The target is a GAF domain-containing protein from Streptomyces.

Target sequence: MPNSSSGARRVTWSSKADPDGRVRERWRRADCRTDWAHCGREWDAVAVELQRGLDALDALGLGLRQGYPVLADYLSNRLYVMVDPGTGHVCRDVPGVRVLSTGSQVLVPVSGAGTIAAHWVSPPRAARLVDSGKLAGALLRLVDVGAVAS

Starting binder sequence: SEGMTEEEREAELREMERALRGADTVRRLMKRKLRASLEERARKGPGEGAAEEERSDKEFKAIIDELEEQMREFKEEYDAFKAEHERLVAAQ

Structure prediction before any mutation:
Amino acid sequence: MPNSSSGARRVTWSSKADPDGRVRERWRRADCRTDWAHCGREWDAVAVELQRGLDALDALGLGLRQGYPVLADYLSNRLYVMVDPGTGHVCRDVPGVRVLSTGSQVLVPVSGAGTIAAHWVSPPRAARLVDSGKLAGALLRLVDVGAVAS
Amino acid sequence: SEGMTEEEREAELREMERALRGADTVRRLMKRKLRASLEERARKGPGEGAAEEERSDKEFKAIIDELEEQMREFKEEYDAFKAEHERLVAAQ
């Protein structure tokens, strides 16, 4: 029998963030809302200014309810869009973008929707990740329209 | 605020205000999408997938509620920081 819901097989955030179960064990023992998750294993994270990231997702027709993981850090005014692991480099040369892959970590919610520093704008619900090439294209078009300098 | 200059405190207040504005932008966007979903479901009525749509709406509402709670907690931190800043300015 396959896992009983389309989300349960791969998509509870805690199982995706913690394939070995060590983070979940810590959560049971401590009252933590967030924890560090490795990039480069289940996803790469593409970091960009909050509004620009939201605009890029809108331009791609990606809603906040489709199960693509999208994380906000309002304290740093940043949006993290998760893409297939090893593909984040496609976005590397886009102005204003930082790519987090192997060797990097991102602070993620581990219970509920998180905190002001790590909030699931679109929580993972399925094994769906934003296409890095389409994301790069959308982000580039927003830079060109805004005539952004450094 | 301990050991911060007046200028440093003002910069921190501006950063906290920006964070609240960003969170509010996302909150309003999420609430707009939830309202549209509820109105569409009310107009369409029961049908195939109605239970899944209702569950999805409840999950999305929970995300919005959590963001609002985090914004309230952060606003309290901001208000306390601002009050201390104003106290220090008045004491100079």

All structures and outcomes here are computed predictions, not experimental measurements.

## Step 1: Ala19Thr/Ile63Tyr

In the starting binder, the first parent, Ala19 rests against target Tyr74 and Leu75, and Ile63 against target Ala113 and Pro123. How does Ala19Thr/Ile63Tyr change predicted affinity?

Prediction: It probably raises it, and the variant becomes the parent. Both positions keep their contacts, while Thr19 adds a hydrogen bond to the target's Tyr74 backbone and Tyr63 reaches target Gly112. Either addition could explain the gain.

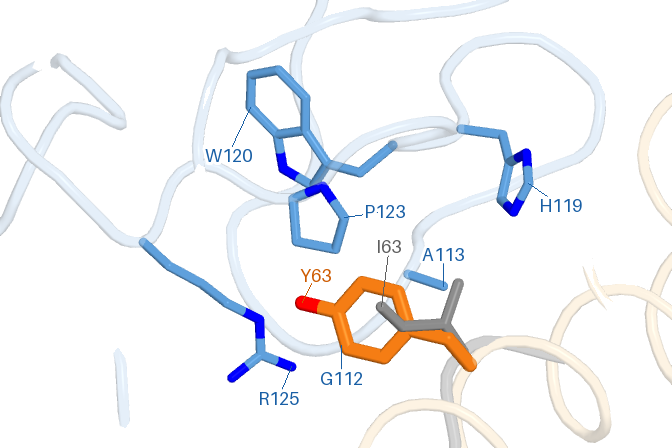
Ile63Tyr near target Gly112, Ala113 and Pro123, with the old side chain gray, the new one orange and target residues blue. These views use one predicted model apiece and draw its polar contacts as dashes; the text follows the consensus of the predictions, so the two can differ.

## Step 2: Gln70Asn

Binder Gln70 lies against target Thr115. How does Gln70Asn compare with the parent in computed affinity?

Prediction: It matches closely, so the parent stays. The shorter amide keeps that contact and hydrogen-bonds to target Arg33 and the Gly114 backbone. These bonds may only repay the cost of displacing water.

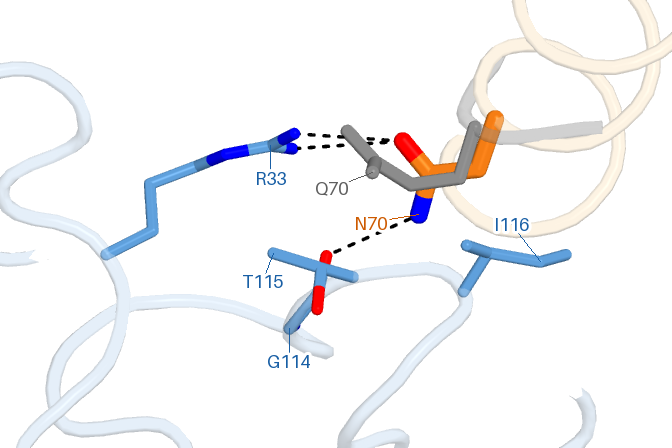
Gln70Asn near target Arg33, Gly114 and Thr115, with the parent overlaid on the new pose.

## Step 3: Thr19Trp/Leu29Tyr/Glu66Ser

Binder Thr19 and Glu66 hydrogen-bond to the target backbone at Tyr74 and Ala113 respectively, and Leu29 meets target Leu64. Should Thr19Trp/Leu29Tyr/Glu66Ser be avoided?

Prediction: Yes, modelled binding drops sharply. Both bonds disappear, Trp19 reaches target Ile116, and Tyr29 moves to target Leu54, Asp58 and Val121. The pose shifts, gaining salt bridges to target Asp58 but losing contacts with target Arg65 and Asn77. The larger rings may push the binder out of place.

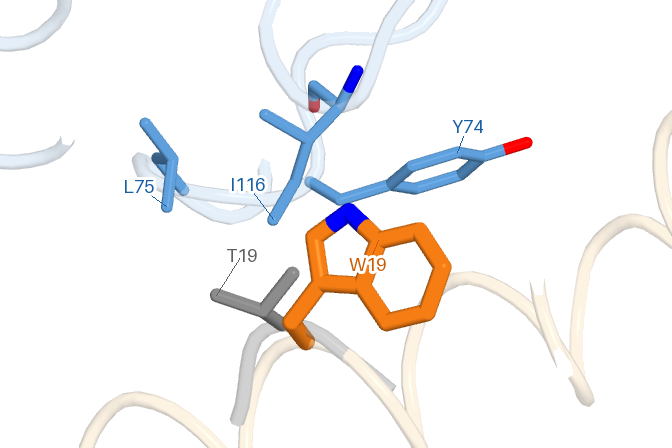
Thr19Trp near target Tyr74, Leu75 and Ile116, with the parent overlaid on the new pose.

## Step 4: Thr19Ile/Ser37Gln/Tyr63Ser

Binder Thr19 bonds to the target's Tyr74 backbone, Ser37 grazes target Arg65, and Tyr63 covers target Gly112, Ala113 and Pro123. Would Thr19Ile/Ser37Gln/Tyr63Ser hurt the binder's predicted grip?

Prediction: Yes, it is expected to weaken. Gln37 hydrogen-bonds to target Arg65, and Ser63 to target His119 and Trp120. Losing the tyrosine ring and the threonine's bond may outweigh these gains.

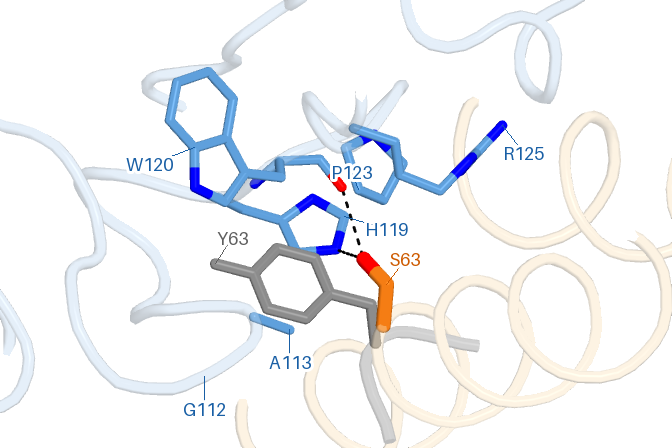
Tyr63Ser near target His119, Trp120 and Pro123.

## Step 5: Thr19Phe/Ala23Val/Asp57Trp

Binder Thr19 and Ala23 touch target Tyr74, while Asp57 forms a salt bridge with target Arg65. What does Thr19Phe/Ala23Val/Asp57Trp do to predicted affinity?

Prediction: It probably lowers it greatly. No reliable pose emerges, so the new contacts are unknown. Crowding at target Tyr74 and removal of the salt bridge are both plausible causes.

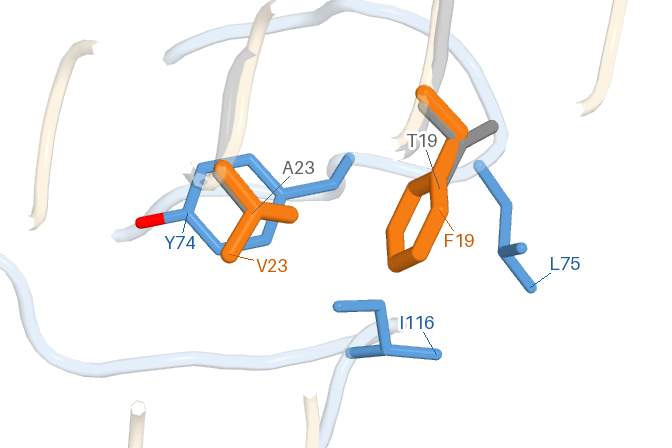
Thr19Phe/Ala23Val placed on the parent's pose, near target Tyr74, Leu75 and Ile116.

## Step 6: Phe60Ile/Glu66Leu/Leu67Phe

Binder Phe60 contacts target Leu64 and Arg65, Glu66 meets target Gly112 and Ala113, and Leu67 lies against target Tyr74 and His119. How does Phe60Ile/Glu66Leu/Leu67Phe measure up to the parent?

Prediction: Its computed affinity falls far short, and the binder cannot be placed with confidence. All the new side chains are hydrophobic, which suggests that shape matters here as well as greasiness, though no single edit can be blamed.

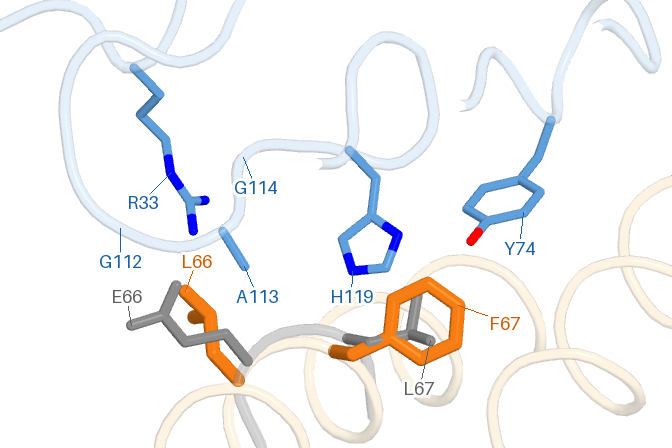
Glu66Leu/Leu67Phe placed on the parent's pose, near target Tyr74, Ala113 and His119.

## Step 7: Arg18Ile/Phe60Trp/Gln70Asn

Binder Arg18 touches target Asn77, Phe60 meets target Leu64 and Arg65, and Gln70 meets target Thr115. Is Arg18Ile/Phe60Trp/Gln70Asn one to avoid?

Prediction: Not necessarily; it looks neutral, though it is not carried forward. Ile18 keeps its neighbour, Trp60 additionally reaches target Pro123, and Asn70 bonds to the target's Gly114 backbone. Binder Glu59 loses its salt bridge to target Arg125, so gains and losses may cancel.

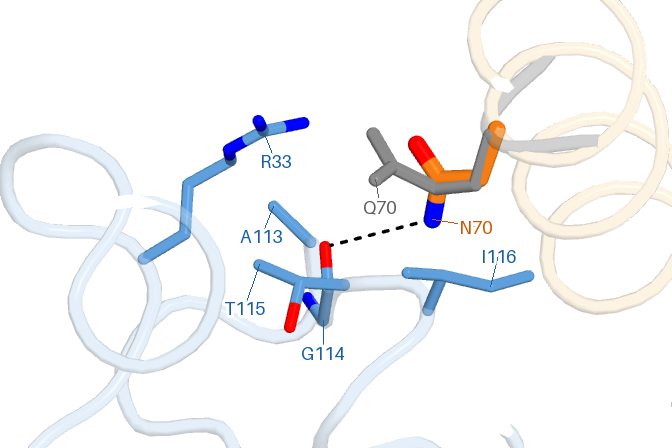
Gln70Asn near target Gly114 and Thr115, with the parent overlaid on the new pose.

## Step 8: Glu59Asp/Glu66Asp/Phe74Arg

Binder Glu59 pairs with target Arg125, Glu66 bonds to the target's Ala113 backbone, and Phe74 rests on target Leu75. Would Glu59Asp/Glu66Asp/Phe74Arg loosen the modelled grip?

Prediction: Yes, binding is expected to weaken. Asp66 gains a salt bridge with target Arg33 but loses the backbone bond, Asp59 has no lasting partner, and Arg74 scarcely reaches target Leu75. Replacing an aromatic ring with a charge beside leucine may be part of the cost.

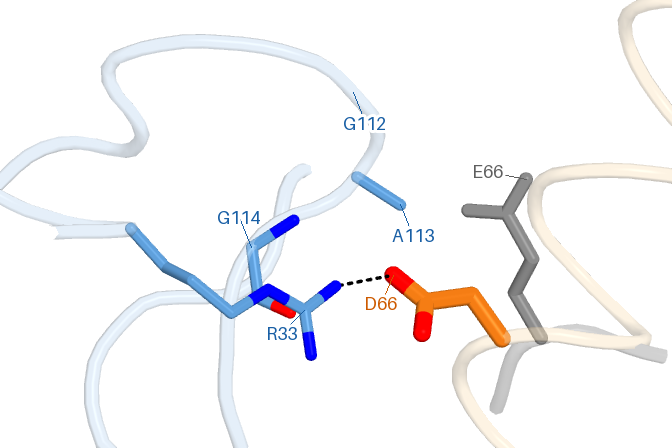
Glu66Asp near target Arg33 and Ala113.

## Step 9: Val26Phe

Binder Val26 nestles against target Tyr74 and Val121. How does Val26Phe affect computed affinity?

Prediction: It probably lowers it steeply, leaving no trustworthy pose. This edit stands alone, so the loss belongs to position 26. A space that suits valine is likely too tight for a phenyl ring.

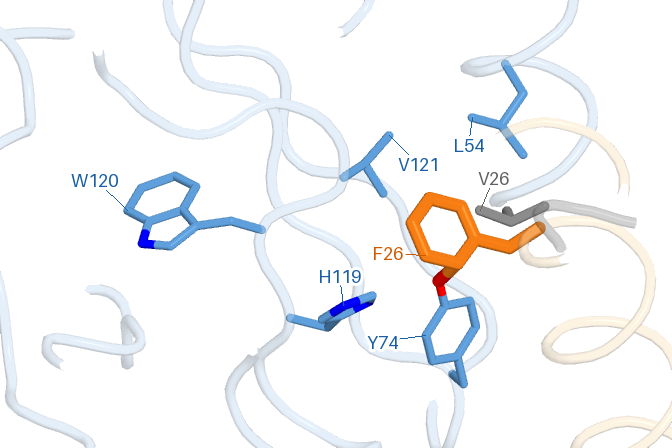
Val26Phe near target Leu54, Tyr74 and Val121.

## Step 10: Ser56Ile

Binder Ser56 hydrogen-bonds to target Arg65. Where does Ser56Ile stand against the parent in predicted affinity?

Prediction: It outperforms the parent and replaces it. Ile56 lies against target Arg65 and Arg125, and binder Glu53 gains a salt bridge to the former as Glu59 loses its bridge to the latter. Arginine has a hydrocarbon stem beneath its charged tip, which probably suits isoleucine.

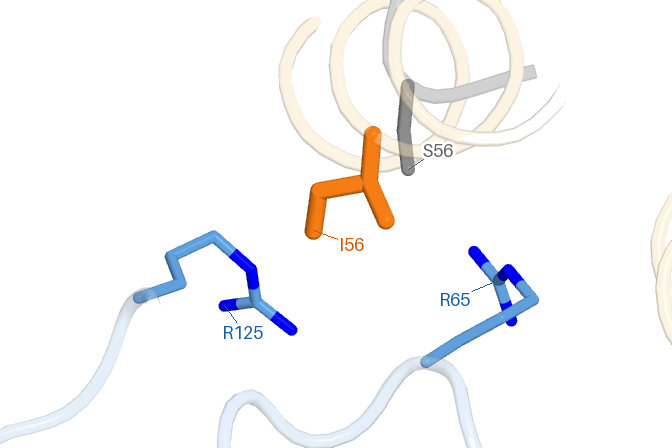
Ser56Ile near target Arg65 and Arg125.

## Step 11: Gly22Arg/Lys33Glu/Glu66Tyr

Binder Gly22 only brushes target Leu50 and Tyr74, as Lys33 does target Asp58 and Arg65. Binder Glu66 bonds to target Arg33 and the Ala113 backbone. Should Gly22Arg/Lys33Glu/Glu66Tyr be avoided?

Prediction: No, it boosts modelled binding and becomes the parent. In a shifted pose, Arg22 contacts target Leu50 and hydrogen-bonds to target Asn77 and the Tyr74 backbone, which binder Thr19 releases. Glu33 bonds to the target backbone at Leu64 and Arg65, and Tyr66 covers target Gly112 and Ala113. Filling the gap at glycine and reversing the charge near target Arg65 may both help, but neither is tested alone.

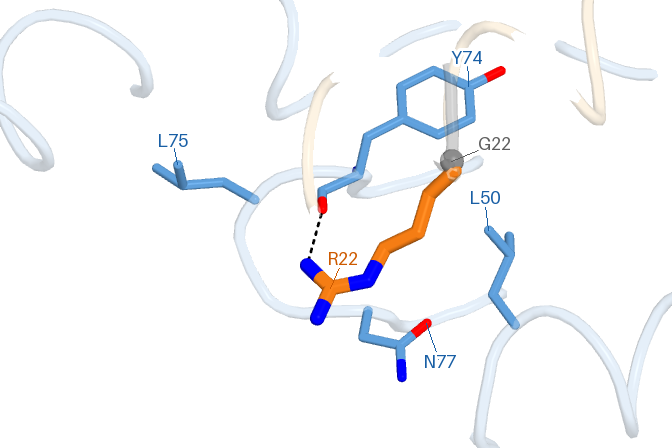
Gly22Arg near target Leu50, Tyr74 and Asn77, with the previous parent overlaid on the new pose.

## Step 12: Ala23Leu/Ile56Lys/Asp57Glu

Binder Ala23 touches target Tyr74, Ile56 meets target Arg65 and Arg125, and Asp57 pairs with target Arg65. Would Ala23Leu/Ile56Lys/Asp57Glu harm the predicted hold?

Prediction: Yes, it would probably weaken it. The pose shifts and Leu23 reaches target Ile116, but Lys56 brings a positive charge beside target Arg125 and Glu57 loses the salt bridge. Poorer charge matching is a likely cause.

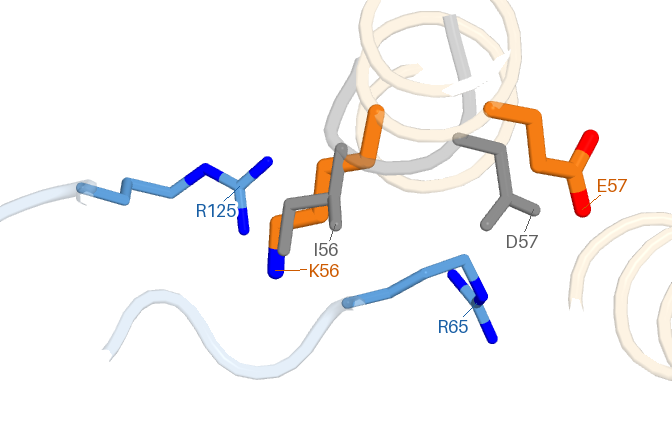
Ile56Lys/Asp57Glu near target Arg65 and Arg125.

## Step 13: Glu2Thr/Phe60Trp/Phe74Trp

Binder Glu2, in a loop, has no stable target contact. Phe60 meets target Leu64, Arg65 and Pro123, and Phe74 meets target Leu75 and Ile116. How does Glu2Thr/Phe60Trp/Phe74Trp change modelled affinity?

Prediction: It probably cuts it severely. Thr2 stays free and Trp60 keeps its neighbours, but Trp74 leaves target Leu75 for Trp27 and Thr115. The pose shifts, separating binder Met30 from target His119 and Val121. Since Trp60 is tolerated in step 7, bulk at 74 is the likelier cause, although the parents differ.

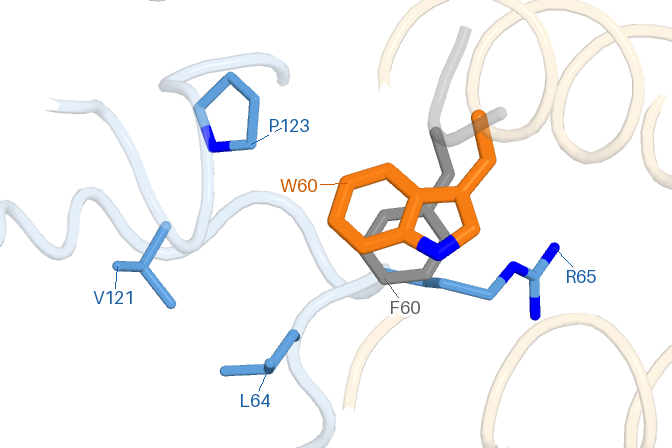
Phe60Trp near target Leu64, Arg65 and Pro123.

## Step 14: Met71Tyr

Binder Met71 makes only glancing contact with target Ile116. How does Met71Tyr compare with the parent?

Prediction: Computed affinity is about the same, and the parent stays. Tyrosine also just skims that residue, suggesting that this position is too peripheral to contribute much.

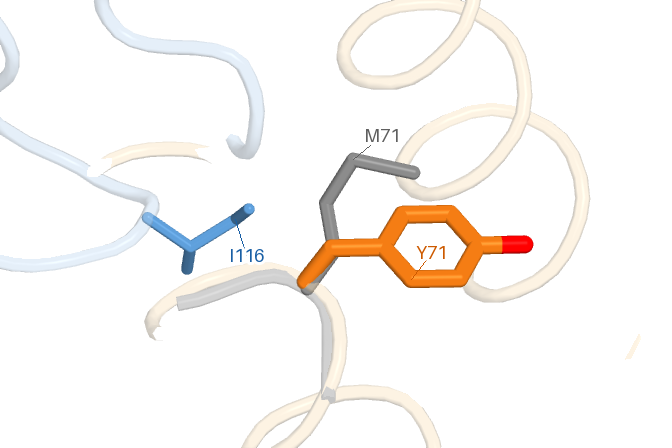
Met71Tyr near target Ile116.

## Step 15: Glu2Leu/Met4Leu

Binder loop residues Glu2 and Met4 make no lasting contact with the target. Is there reason to avoid Glu2Leu/Met4Leu?

Prediction: Not necessarily; it appears neutral and is not kept. Leu2 reaches target Lys16 while Leu4 stays free. A contact from a presumably mobile loop may be worth little.

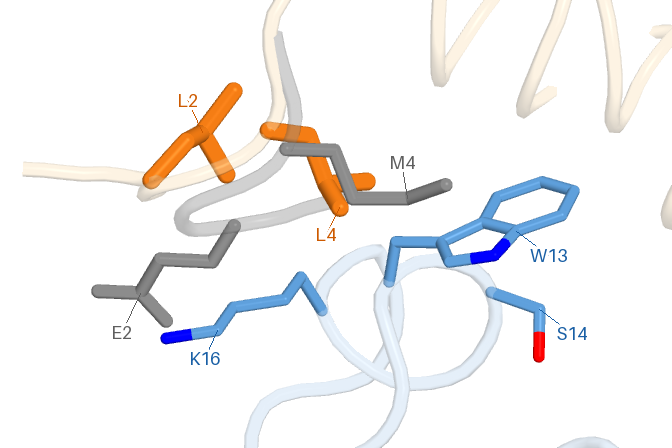
Glu2Leu/Met4Leu with target Trp13, Ser14 and Lys16, and the parent overlaid on the new pose.

## Step 16: Glu59Met

Binder Glu59 now only grazes target Arg125. Would Glu59Met hurt the predicted grip?

Prediction: No, binding is expected to hold steady, and the parent stays. Met59 settles against target Pro123, apparently exchanging one minor contact for another.

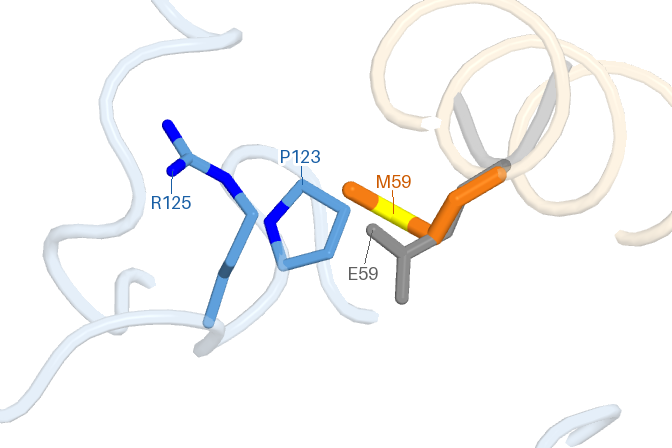
Glu59Met near target Pro123 and Arg125.

## What the predictions favor

The best design comes from step 11 and carries Ala19Thr/Gly22Arg/Lys33Glu/Ser56Ile/Ile63Tyr/Glu66Tyr. Its predicted binding is far better than the start's, and its interface is modelled with confidence.

Final binder sequence: SEGMTEEEREAELREMERTLRRADTVRRLMKRELRASLEERARKGPGEGAAEEERIDKEFKAYIDYLEEQMREFKEEYDAFKAEHERLVAAQ

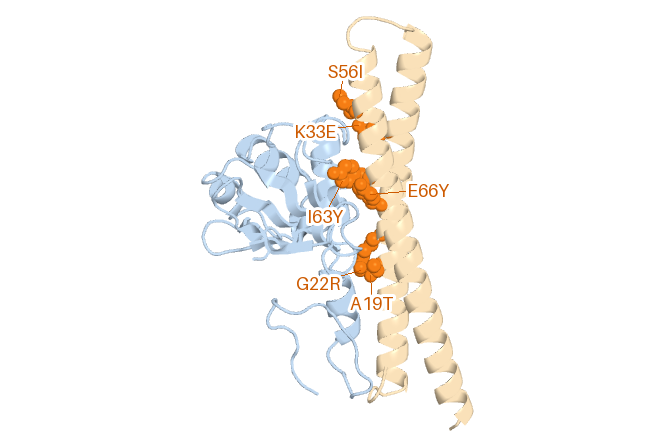
The final complex, with the target pale blue, the binder pale orange and side chains that differ from the start as orange spheres.

On the binder's first helix, the predictions favor compact side chains at 19, 23 and 26 around target Tyr74, with a long hydrogen-bond donor, Arg22, alongside. Hydrophobic Leu29 and Met30 cover target Leu64 and Val121. Around target Arg65, they favor binder acids at 33, 53 and 57, together with nonpolar Ile56, the only improvement traced to a single edit.

On the second helix, aromatic Phe60, Tyr63 and Tyr66 cover target loops at Leu64, Pro123 and Ala113. Leu67 and polar Gln70 meet target His119, Glu73 pairs with target Arg33, and Phe74 rests on target Leu75 and Ile116.

The clearest thing to avoid is a bulky ring at binder position 26. Combined edits also warn, less certainly, against large aromatics at 19, lysine at 56, replacing Asp57, serine at 63, and arginine or tryptophan at 74. Throughout, the predictions favor matching shape and charge over simply adding contacts.